Mutating a minibinder against TsaE

The target is the tRNA threonylcarbamoyladenosine biosynthesis protein TsaE from Flavobacteriales.

Target sequence: MKRYKIKNLDELQAFVKKHKAQFDTPNCFAFKGEMGSGKTTLIQLLLKSFGVNDLQGSPTYAIVNQYYNDSTHKEYYHLDCYRIKNDFEAFDLGLEELFNEKKTIFIEWPEKVMQFLPEETVWITIHHESDDTRTIDIAYEY

Starting minibinder sequence: MYEYIIERELRANGDRLYIARIYYDLDDEDGLTVVVFLTARYISPSGTRITDRSILPRFKYNENIIEQIKEFLNEENKDGFKIKKIEEV

Predicted starting complex, target first:
């Protein structure tokens, strides 16, 4: 496990710039943290660093966002599983198939879909320490 | 299970196709719950191809459920899309 202390948004942006290559791989990245801890912000910064812009265009109730970058021919998935009620809904959203396809996937609220997650899932936990300070824990499989 | 094509619309950043799938949850102790799944496909202003999959707030089944879903969708996006076609699958 590697731990990073992030004091503000500028440090979060620097973190993304330094580490983005590790997230641009065909892995499932599961983000844990309380509501308001910065999960969505971090994921959006990662996506922007991969050339995915204009992230605010989906319907209010979006759970799965798939982005395809025509310039790089790469695709990325951002999942927010908060509103998923049961495994039937996860299955009908196509999550079982998606996780088996070796895509680059960023997941918020992974607890809602635990039984679908690949064994090699990379876990990221964001801890709110104080007003602007966060601690980011990354659990790489070794 | 029913699959509906709710709306097709033209926008400045591309076309959208909404496909609603309606399921009945027979295990709901308060009666049948209707779950609506939406898929939207479009192109962002910067040229990113986007596909979104959504679940609407759940509805309790009733004889007017299709009209209630239509009204909900029209209220959520009054200027952006309208229900044009519903097909049973």
């Amino acid at each position: 496990m590697k731990r990073y202390k992030i004091k503000n948004l500028d440090e979060l942006q620097a973190f993304v710039k330094k580490h983005k290559a590790q997230f641009d791989t065909p892995n499932c990245f599961a983000f844990k943290g309380e509501m308001g801890s910065g999960k969505t912000t971090l994921i959006q910064l990662l996506l922007k660093s991969f050339g995915v812009n204009d992230l605010q265009g989906s319907p209010t109730y979006a759970i799965v966002n798939q982005y395809y970058n025509d310039s790089t021919h790469k695709e990325y998935y951002h999942l927010d599983c908060y509103r998923i009620k049961n495994d039937f809904e996860a299955f009908d959203l196509g999550l079982e198939e998606l996780f088996n396809e070796k895509k680059t996937i960023f997941i918020e609220w992974p607890e809602k879909v635990m039984q679908f997650l690949p064994e090699e899932t990379v876990w990221i936990t964001i801890h709110h320490e104080s007003d602007d300070t966060r601690t980011i824990d990354i659990a790489y499989e070794y | 299970m029913y699959e509906y094509i709710i709306e097709r619309e033209l926008r400045a950043n591309g076309d959208r196709l909404y496909i609603a799938r309606i399921y009945y949850d027979l295990d709901d102790e308060d009666g049948l719950t209707v779950v609506v799944f939406l898929t939207a496909r479009y192109i962002s202003p910067s040229g990113t191809r986007i596909t979104d999959r959504s679940i609407l707030p759940r509805f309790k089944y009733n004889e007017n459920i299709i009209e209630q879903i239509k009204e909900f969708l029209n209220e959520e996006n009054k200027d952006g899309f309208k229900i044009k076609k519903i097909e049973e699958v």

All structures and binding effects described here are computed, and none has been measured.

Round 1 makes Y42L in the starting design, and predicted binding is reduced. Tyr42, on the binder's third strand, only grazes target Gly57 and Ser58. Leucine makes no lasting contact, and binder Leu56 also leaves target Tyr61. The tyrosine may contribute more than its light touch suggests. The starting sequence remains the working design, which changes only when a round improves on it.

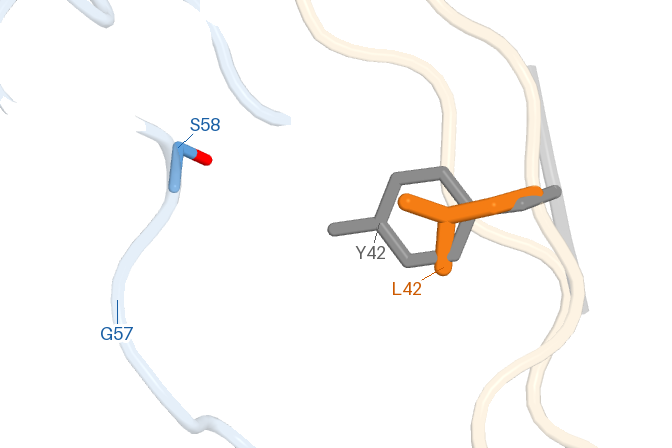
Y42L near target Gly57 and Ser58, with the old side chain gray, the new one orange and target residues blue. These views use one predicted model apiece and draw its polar contacts as dashes; only those that persist from model to model count as bonds in the text.

Round 2, R53K+S54R, is predicted to weaken binding. On the binder's fourth strand, Lys53 preserves the backbone pairing with target Ile63 and Val64 but loses arginine's packing against target Leu93. Arg54 rests against target Ala62 without the hydrogen bond serine made to its backbone. Other binder contacts with target Leu93 and Tyr61 also disappear, and either mutation could be responsible.

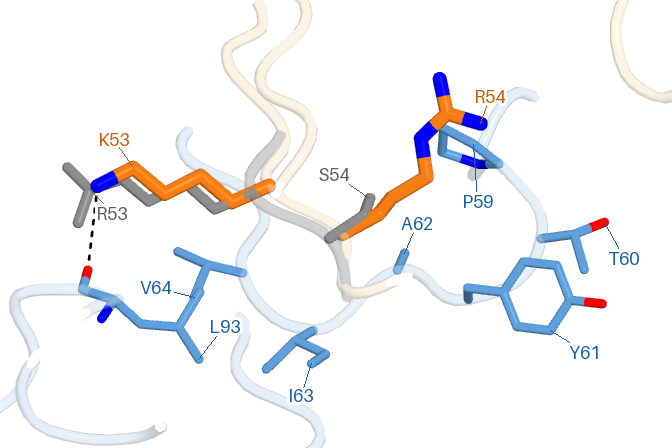
R53K+S54R with target Tyr61, Ala62, Ile63, Val64 and Leu93.

In round 3, I50W+R58I greatly reduces predicted binding. Binder Ile50 had packed against target Tyr67, and the loop residue Arg58 had formed a salt bridge with target Glu89. The variant cannot be placed reliably on the target, so crowding by the bulky tryptophan is only a possibility.

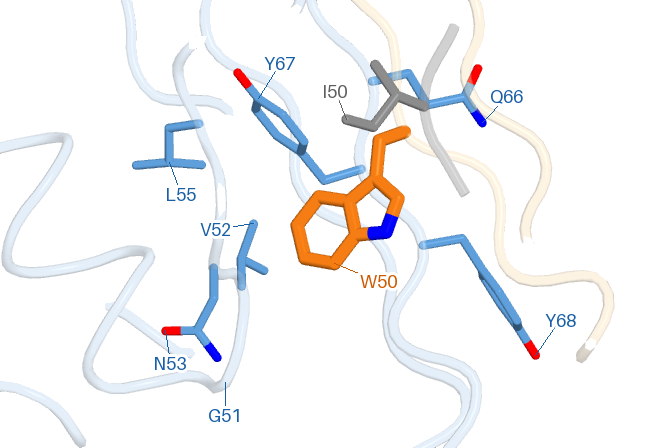
I50W laid onto the earlier design's pose, near target Gln66, Tyr67 and Tyr68.

Round 4 tries Y23W, and predicted binding is essentially unchanged. Tyr23, on the binder's second strand, lies against target Phe88 and Asp92 and hydrogen bonds to the latter. Tryptophan retains only the packing on Asp92, and the contacts do not explain why this costs so little. Tyrosine stays.

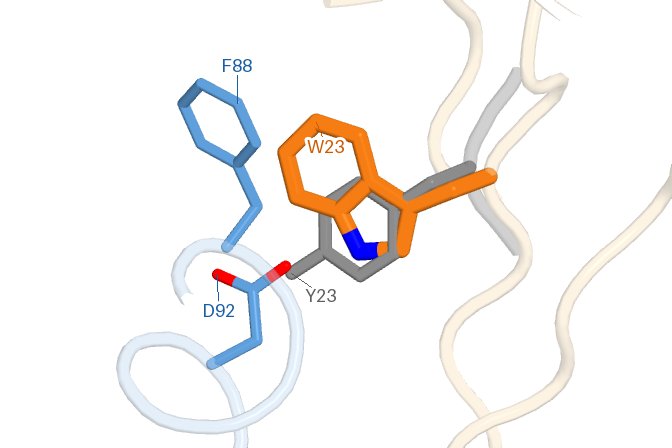
Y23W beside target Phe88 and Asp92.

Round 5 introduces D52S+R58L, which improves predicted binding. Binder Ser52 keeps the hydrogen bond to target Asn65 but no longer rests on target Ser58 and Pro59. Leu58 gives up arginine's contacts, including the salt bridge to target Glu89, but removes a positive charge near target Arg83.

Elsewhere, binder Tyr2 gains contacts with target Phe88 and Glu89, and binder Arg21 forms a salt bridge with target Asp92, while binder Ile55 loses its backbone hydrogen bond to target Tyr61. Relief of charge repulsion may contribute, though neither mutation is tested alone. Both enter the working design.

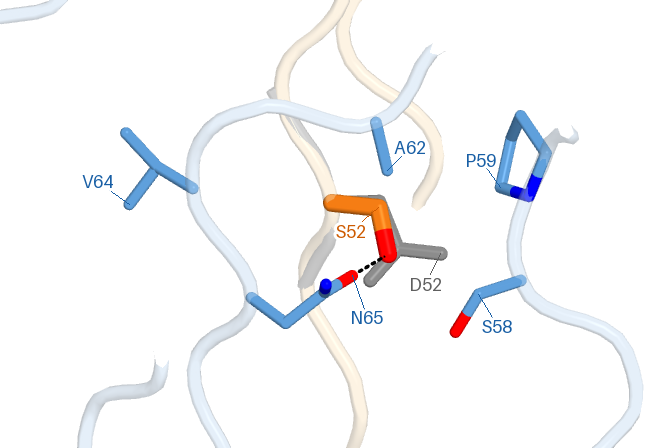
D52S with target Ser58, Pro59 and Asn65.

Round 6, Y23R+R49Y, is strongly disfavored by the calculation. Arg23 forms a salt bridge with target Asp92 but loses the ring's contact with target Phe88, and the contacts of binder Tyr2 and Arg21 vanish. Tyr49 keeps the backbone pairing with target Tyr68 but cannot replace arginine's salt bridge to target Asp70. The damage could arise at either site.

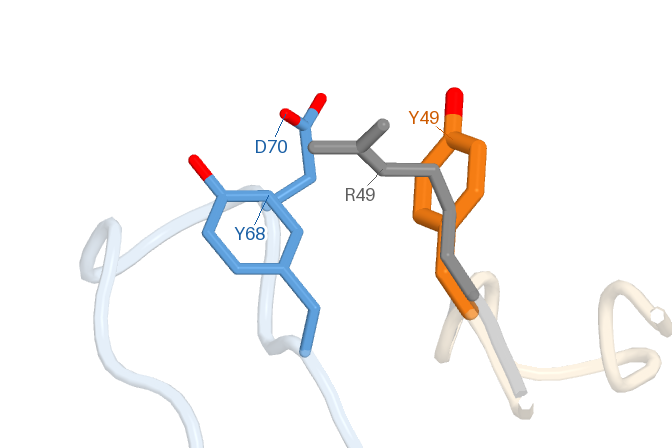
R49Y beside target Tyr68 and Asp70.

With Y2L+S44Y in round 7, predicted binding is sharply reduced. Tyr2, on the binder's first strand, had packed against target Phe88 and hydrogen bonded to target Glu89, while binder Ser44 had hydrogen bonded to target Asp54. No dependable bound arrangement emerges. Leucine lacks the hydroxyl, and tyrosine may be too large for serine's place.

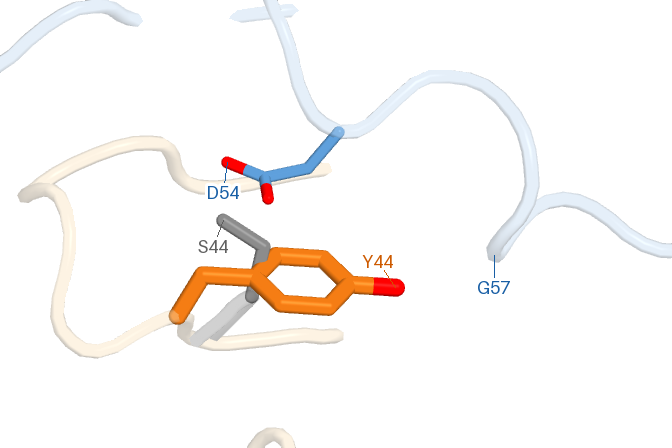
S44Y near target Asp54 and Gly57.

Round 8 makes S44A+S46V, computed to be highly unfavorable. These binder serines, at the end of the third strand and in the following loop, had hydrogen bonded to target Asp54. The variant's position on the target is uncertain, but neither new side chain can donate a hydrogen bond, which suggests that this carboxylate needs polar partners.

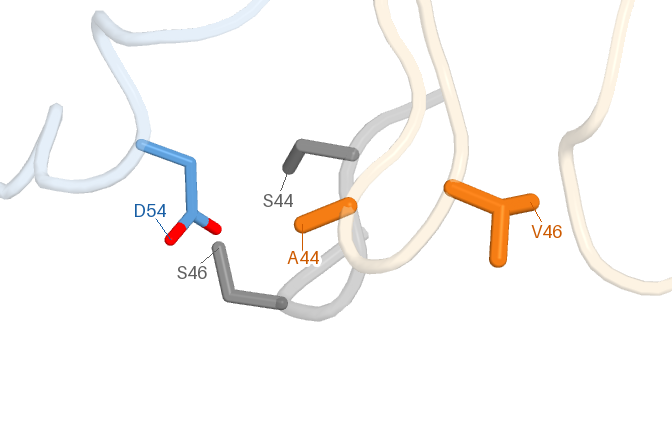
S44A+S46V laid onto the earlier design's pose beside target Asp54.

In round 9, I50V is predicted to weaken binding. Valine, one carbon smaller, still meets target Tyr67 from the fourth strand, while binder Tyr2 loses its hydrogen bond to target Glu89. Isoleucine may cover the aromatic ring more fully.

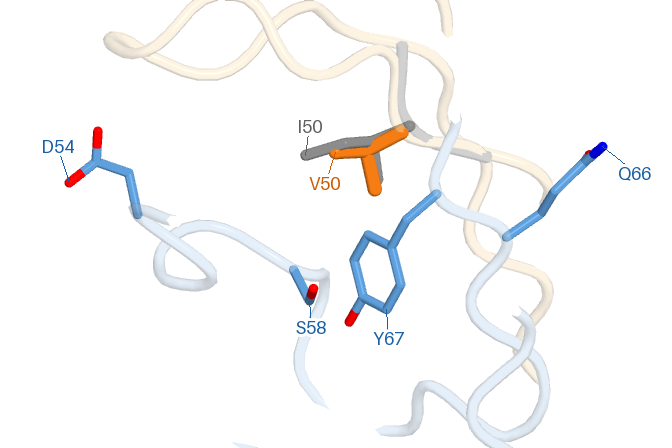
I50V with target Gln66 and Tyr67.

Round 10 tests K84E, and the calculation favors it. Neither lysine nor glutamate at this binder loop position makes a persistent contact with the target, so contacts do not explain the gain. Reversing the charge might act at long range or within the binder. Glu84 is carried forward.

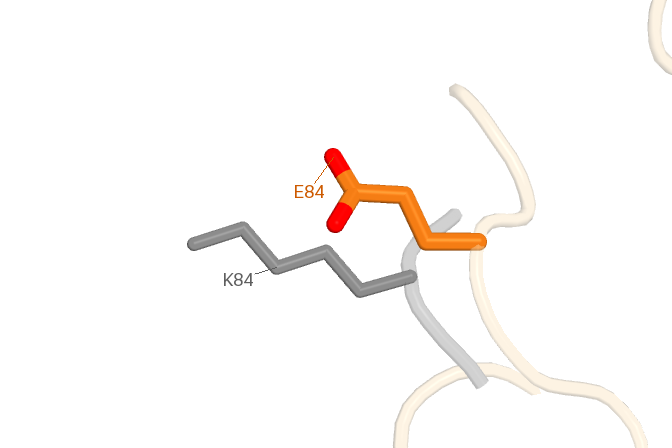
K84E, with no target residue close enough to be drawn.

Round 11, R53E+F72L, reduces predicted binding. Glu53 maintains the strand pairing but loses arginine's packing on target Leu93 and its hydrogen bond to that residue's backbone. Leu72, in the binder's helix, still touches target Tyr61. Binder Leu56 regains that tyrosine, while binder Tyr2 stops packing on target Glu89. The loss at Leu93 is a plausible cause, though it is not isolated.

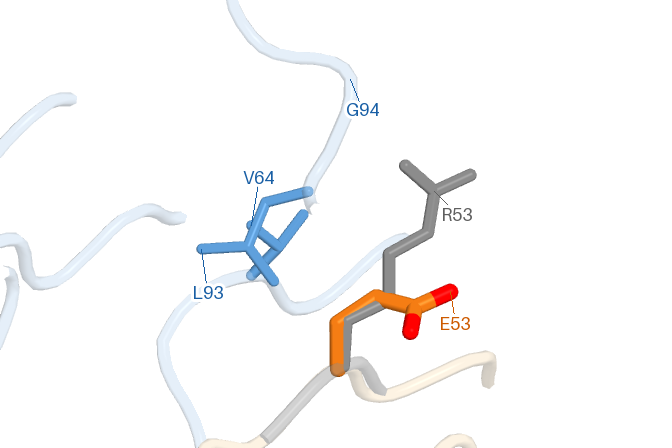
R53E near target Val64, Leu93 and Gly94.

Round 12 brings R21K+Y23F, which is predicted to weaken binding greatly. Lys21 fails to keep the salt bridge to target Asp92, and Phe23, lacking the hydroxyl, holds neither that aspartate nor target Phe88. The binder shifts, and its Tyr2 disengages as well. Together, chemically conservative changes can apparently undo a whole patch.

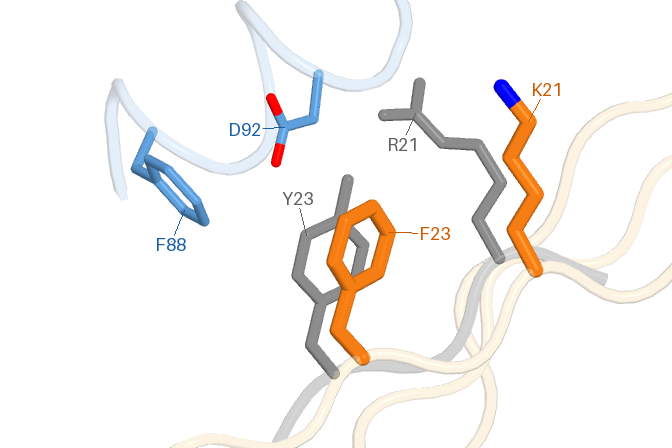
R21K+Y23F with target Phe88 and Asp92.

In round 13, L32K+S52N is predicted to strengthen binding. Binder loop position 32 has no stable target contact before or after. Asn52 keeps the hydrogen bond to target Asn65, adds one to target Ser58 and packs against target Pro59 and Ala62, while binder Leu56 returns to target Tyr61. The longer, neutral amide seems well suited here, although Lys32 may also contribute. Both join the working design.

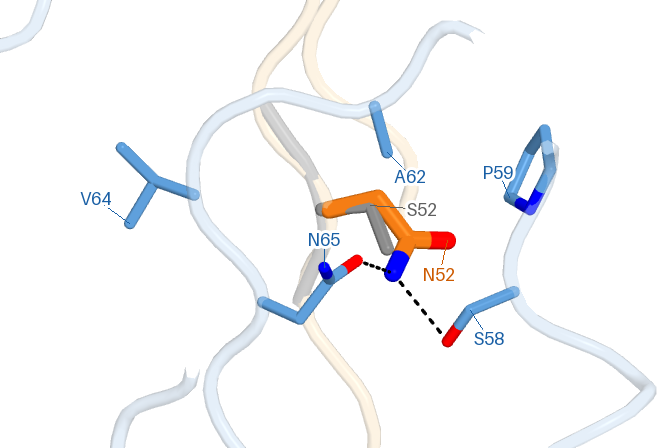
S52N among target Ser58, Pro59, Ala62 and Asn65.

Round 14, R21H+F72A, is computed to be unfavorable. Histidine, shorter than arginine and mostly uncharged, loses the salt bridge to target Asp92. Ala72 scarcely reaches target Tyr61, where phenylalanine had packed. Binder Pro57 now meets that tyrosine, apparently without making up for the combined losses.

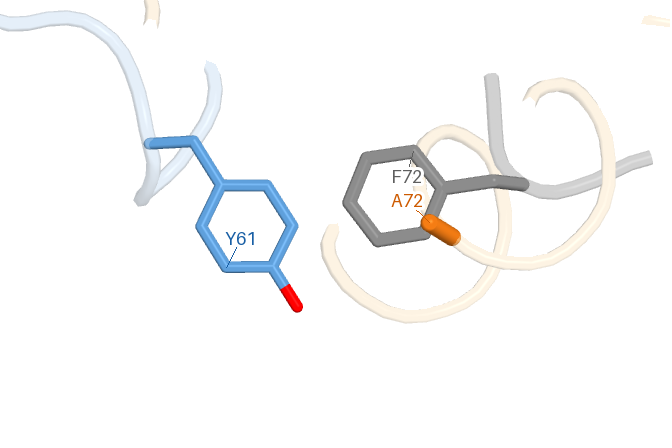
F72A beside target Tyr61.

The calculation strongly disfavors T51I+F72I in round 15. Ile51 retains the fourth strand's backbone hydrogen bond to target Gln66 and adds packing there. Ile72 still contacts target Tyr61, as binder Pro57 now does. The contacts do not account for the result, which shows that added contact need not mean improvement.

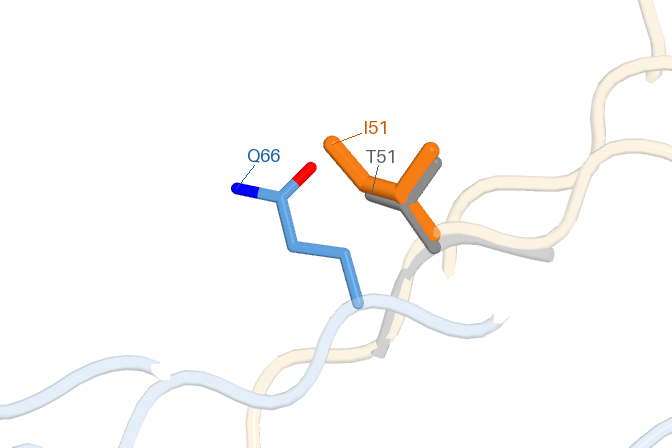
T51I beside target Gln66.

Round 16 makes S54V, and predicted binding is greatly reduced. Binder Ser54 lies against target Tyr61, and valine keeps this contact while adding target Ala62. No lost contact explains the drop. Since Arg54 also appeared in a disfavored variant, the site may prefer a small polar side chain.

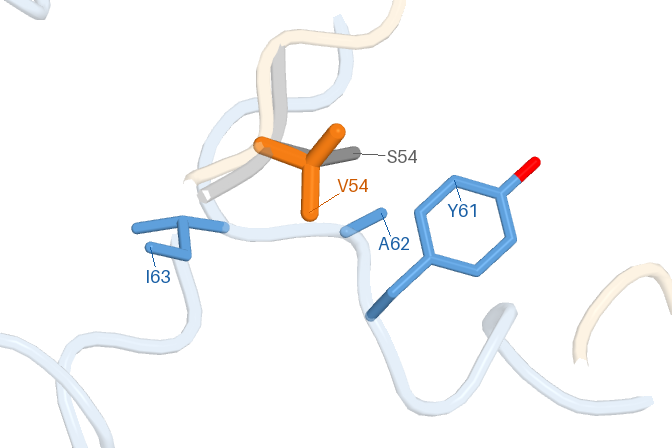
S54V with target Tyr61, Ala62 and Ile63.

In round 17, F37I is computed to be very unfavorable. From the binder's third strand, Phe37 spans target Phe88, Glu89, Asp92 and Leu93, whereas isoleucine reaches only Asp92. Binder Arg21 loses its salt bridge, and binder Asp79 leaves target Gly57. The broad ring probably covers this helical surface in a way that a shorter, branched side chain cannot.

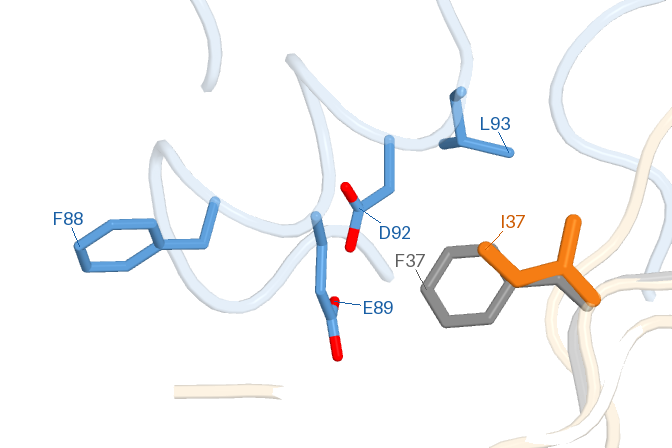
F37I facing target Phe88, Glu89, Asp92 and Leu93.

Round 18 combines R53E+D79L and is predicted to weaken binding greatly. Glu53 again keeps the backbone pairing while losing target Leu93. In a binder loop, Leu79 drops aspartate's contact with target Gly57, and binder Ser44 no longer hydrogen bonds to target Asp54. The decline exceeds that in round 11, but both the partner mutation and the working design differ, so the cause cannot be assigned.

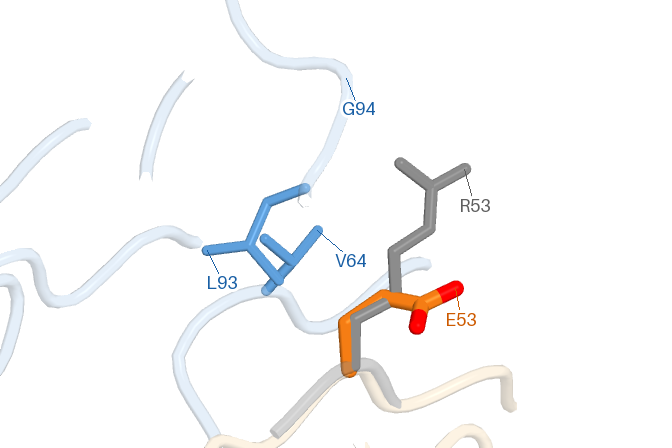
R53E with target Val64, Leu93 and Gly94.

The best design is the working design from round 13. It carries L32K+D52N+R58L+K84E relative to the start, its predicted binding is greatly improved, and its interface is modelled with confidence.

Final sequence: MYEYIIERELRANGDRLYIARIYYDLDDEDGKTVVVFLTARYISPSGTRITNRSILPLFKYNENIIEQIKEFLNEENKDGFKIEKIEEV

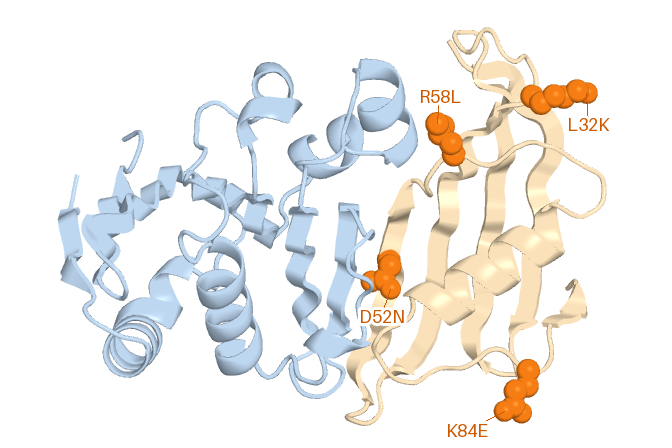
The whole final complex, with the target pale blue, the binder pale orange and side chains that differ from the start as orange spheres.

The predictions favor a binder whose fourth strand pairs with the target strand running from Ile63 to Tyr68, through the backbones of binder Arg49, Thr51 and Arg53. Along it, they favor isoleucine at 50 against target Tyr67 and a small serine at 54 beside target Tyr61. Paired mutations suggest, less directly, a neutral amide at 52 for target Ser58 and Asn65, and arginines at 49 and 53 for target Asp70 and Leu93, respectively.

Against the target's helical patch of Phe88, Glu89, Asp92 and Leu93, the calculation favors aromatic binder residues, most clearly Phe37, together with Tyr2 and tyrosine or tryptophan at 23, while binder Arg21 supplies a complementary charge. The preferred design also keeps Ser44 and Ser46 as hydrogen bond donors to target Asp54, and Phe72 against target Tyr61. Its Lys32, Leu58 and Glu84 accompany predicted gains without steady target contacts.

The predictions argue against valine at binder positions 50 or 54, against trading the rings at 37 or 42 for branched aliphatic side chains, and against combinations that strip polar partners from target Asp54 or Asp92.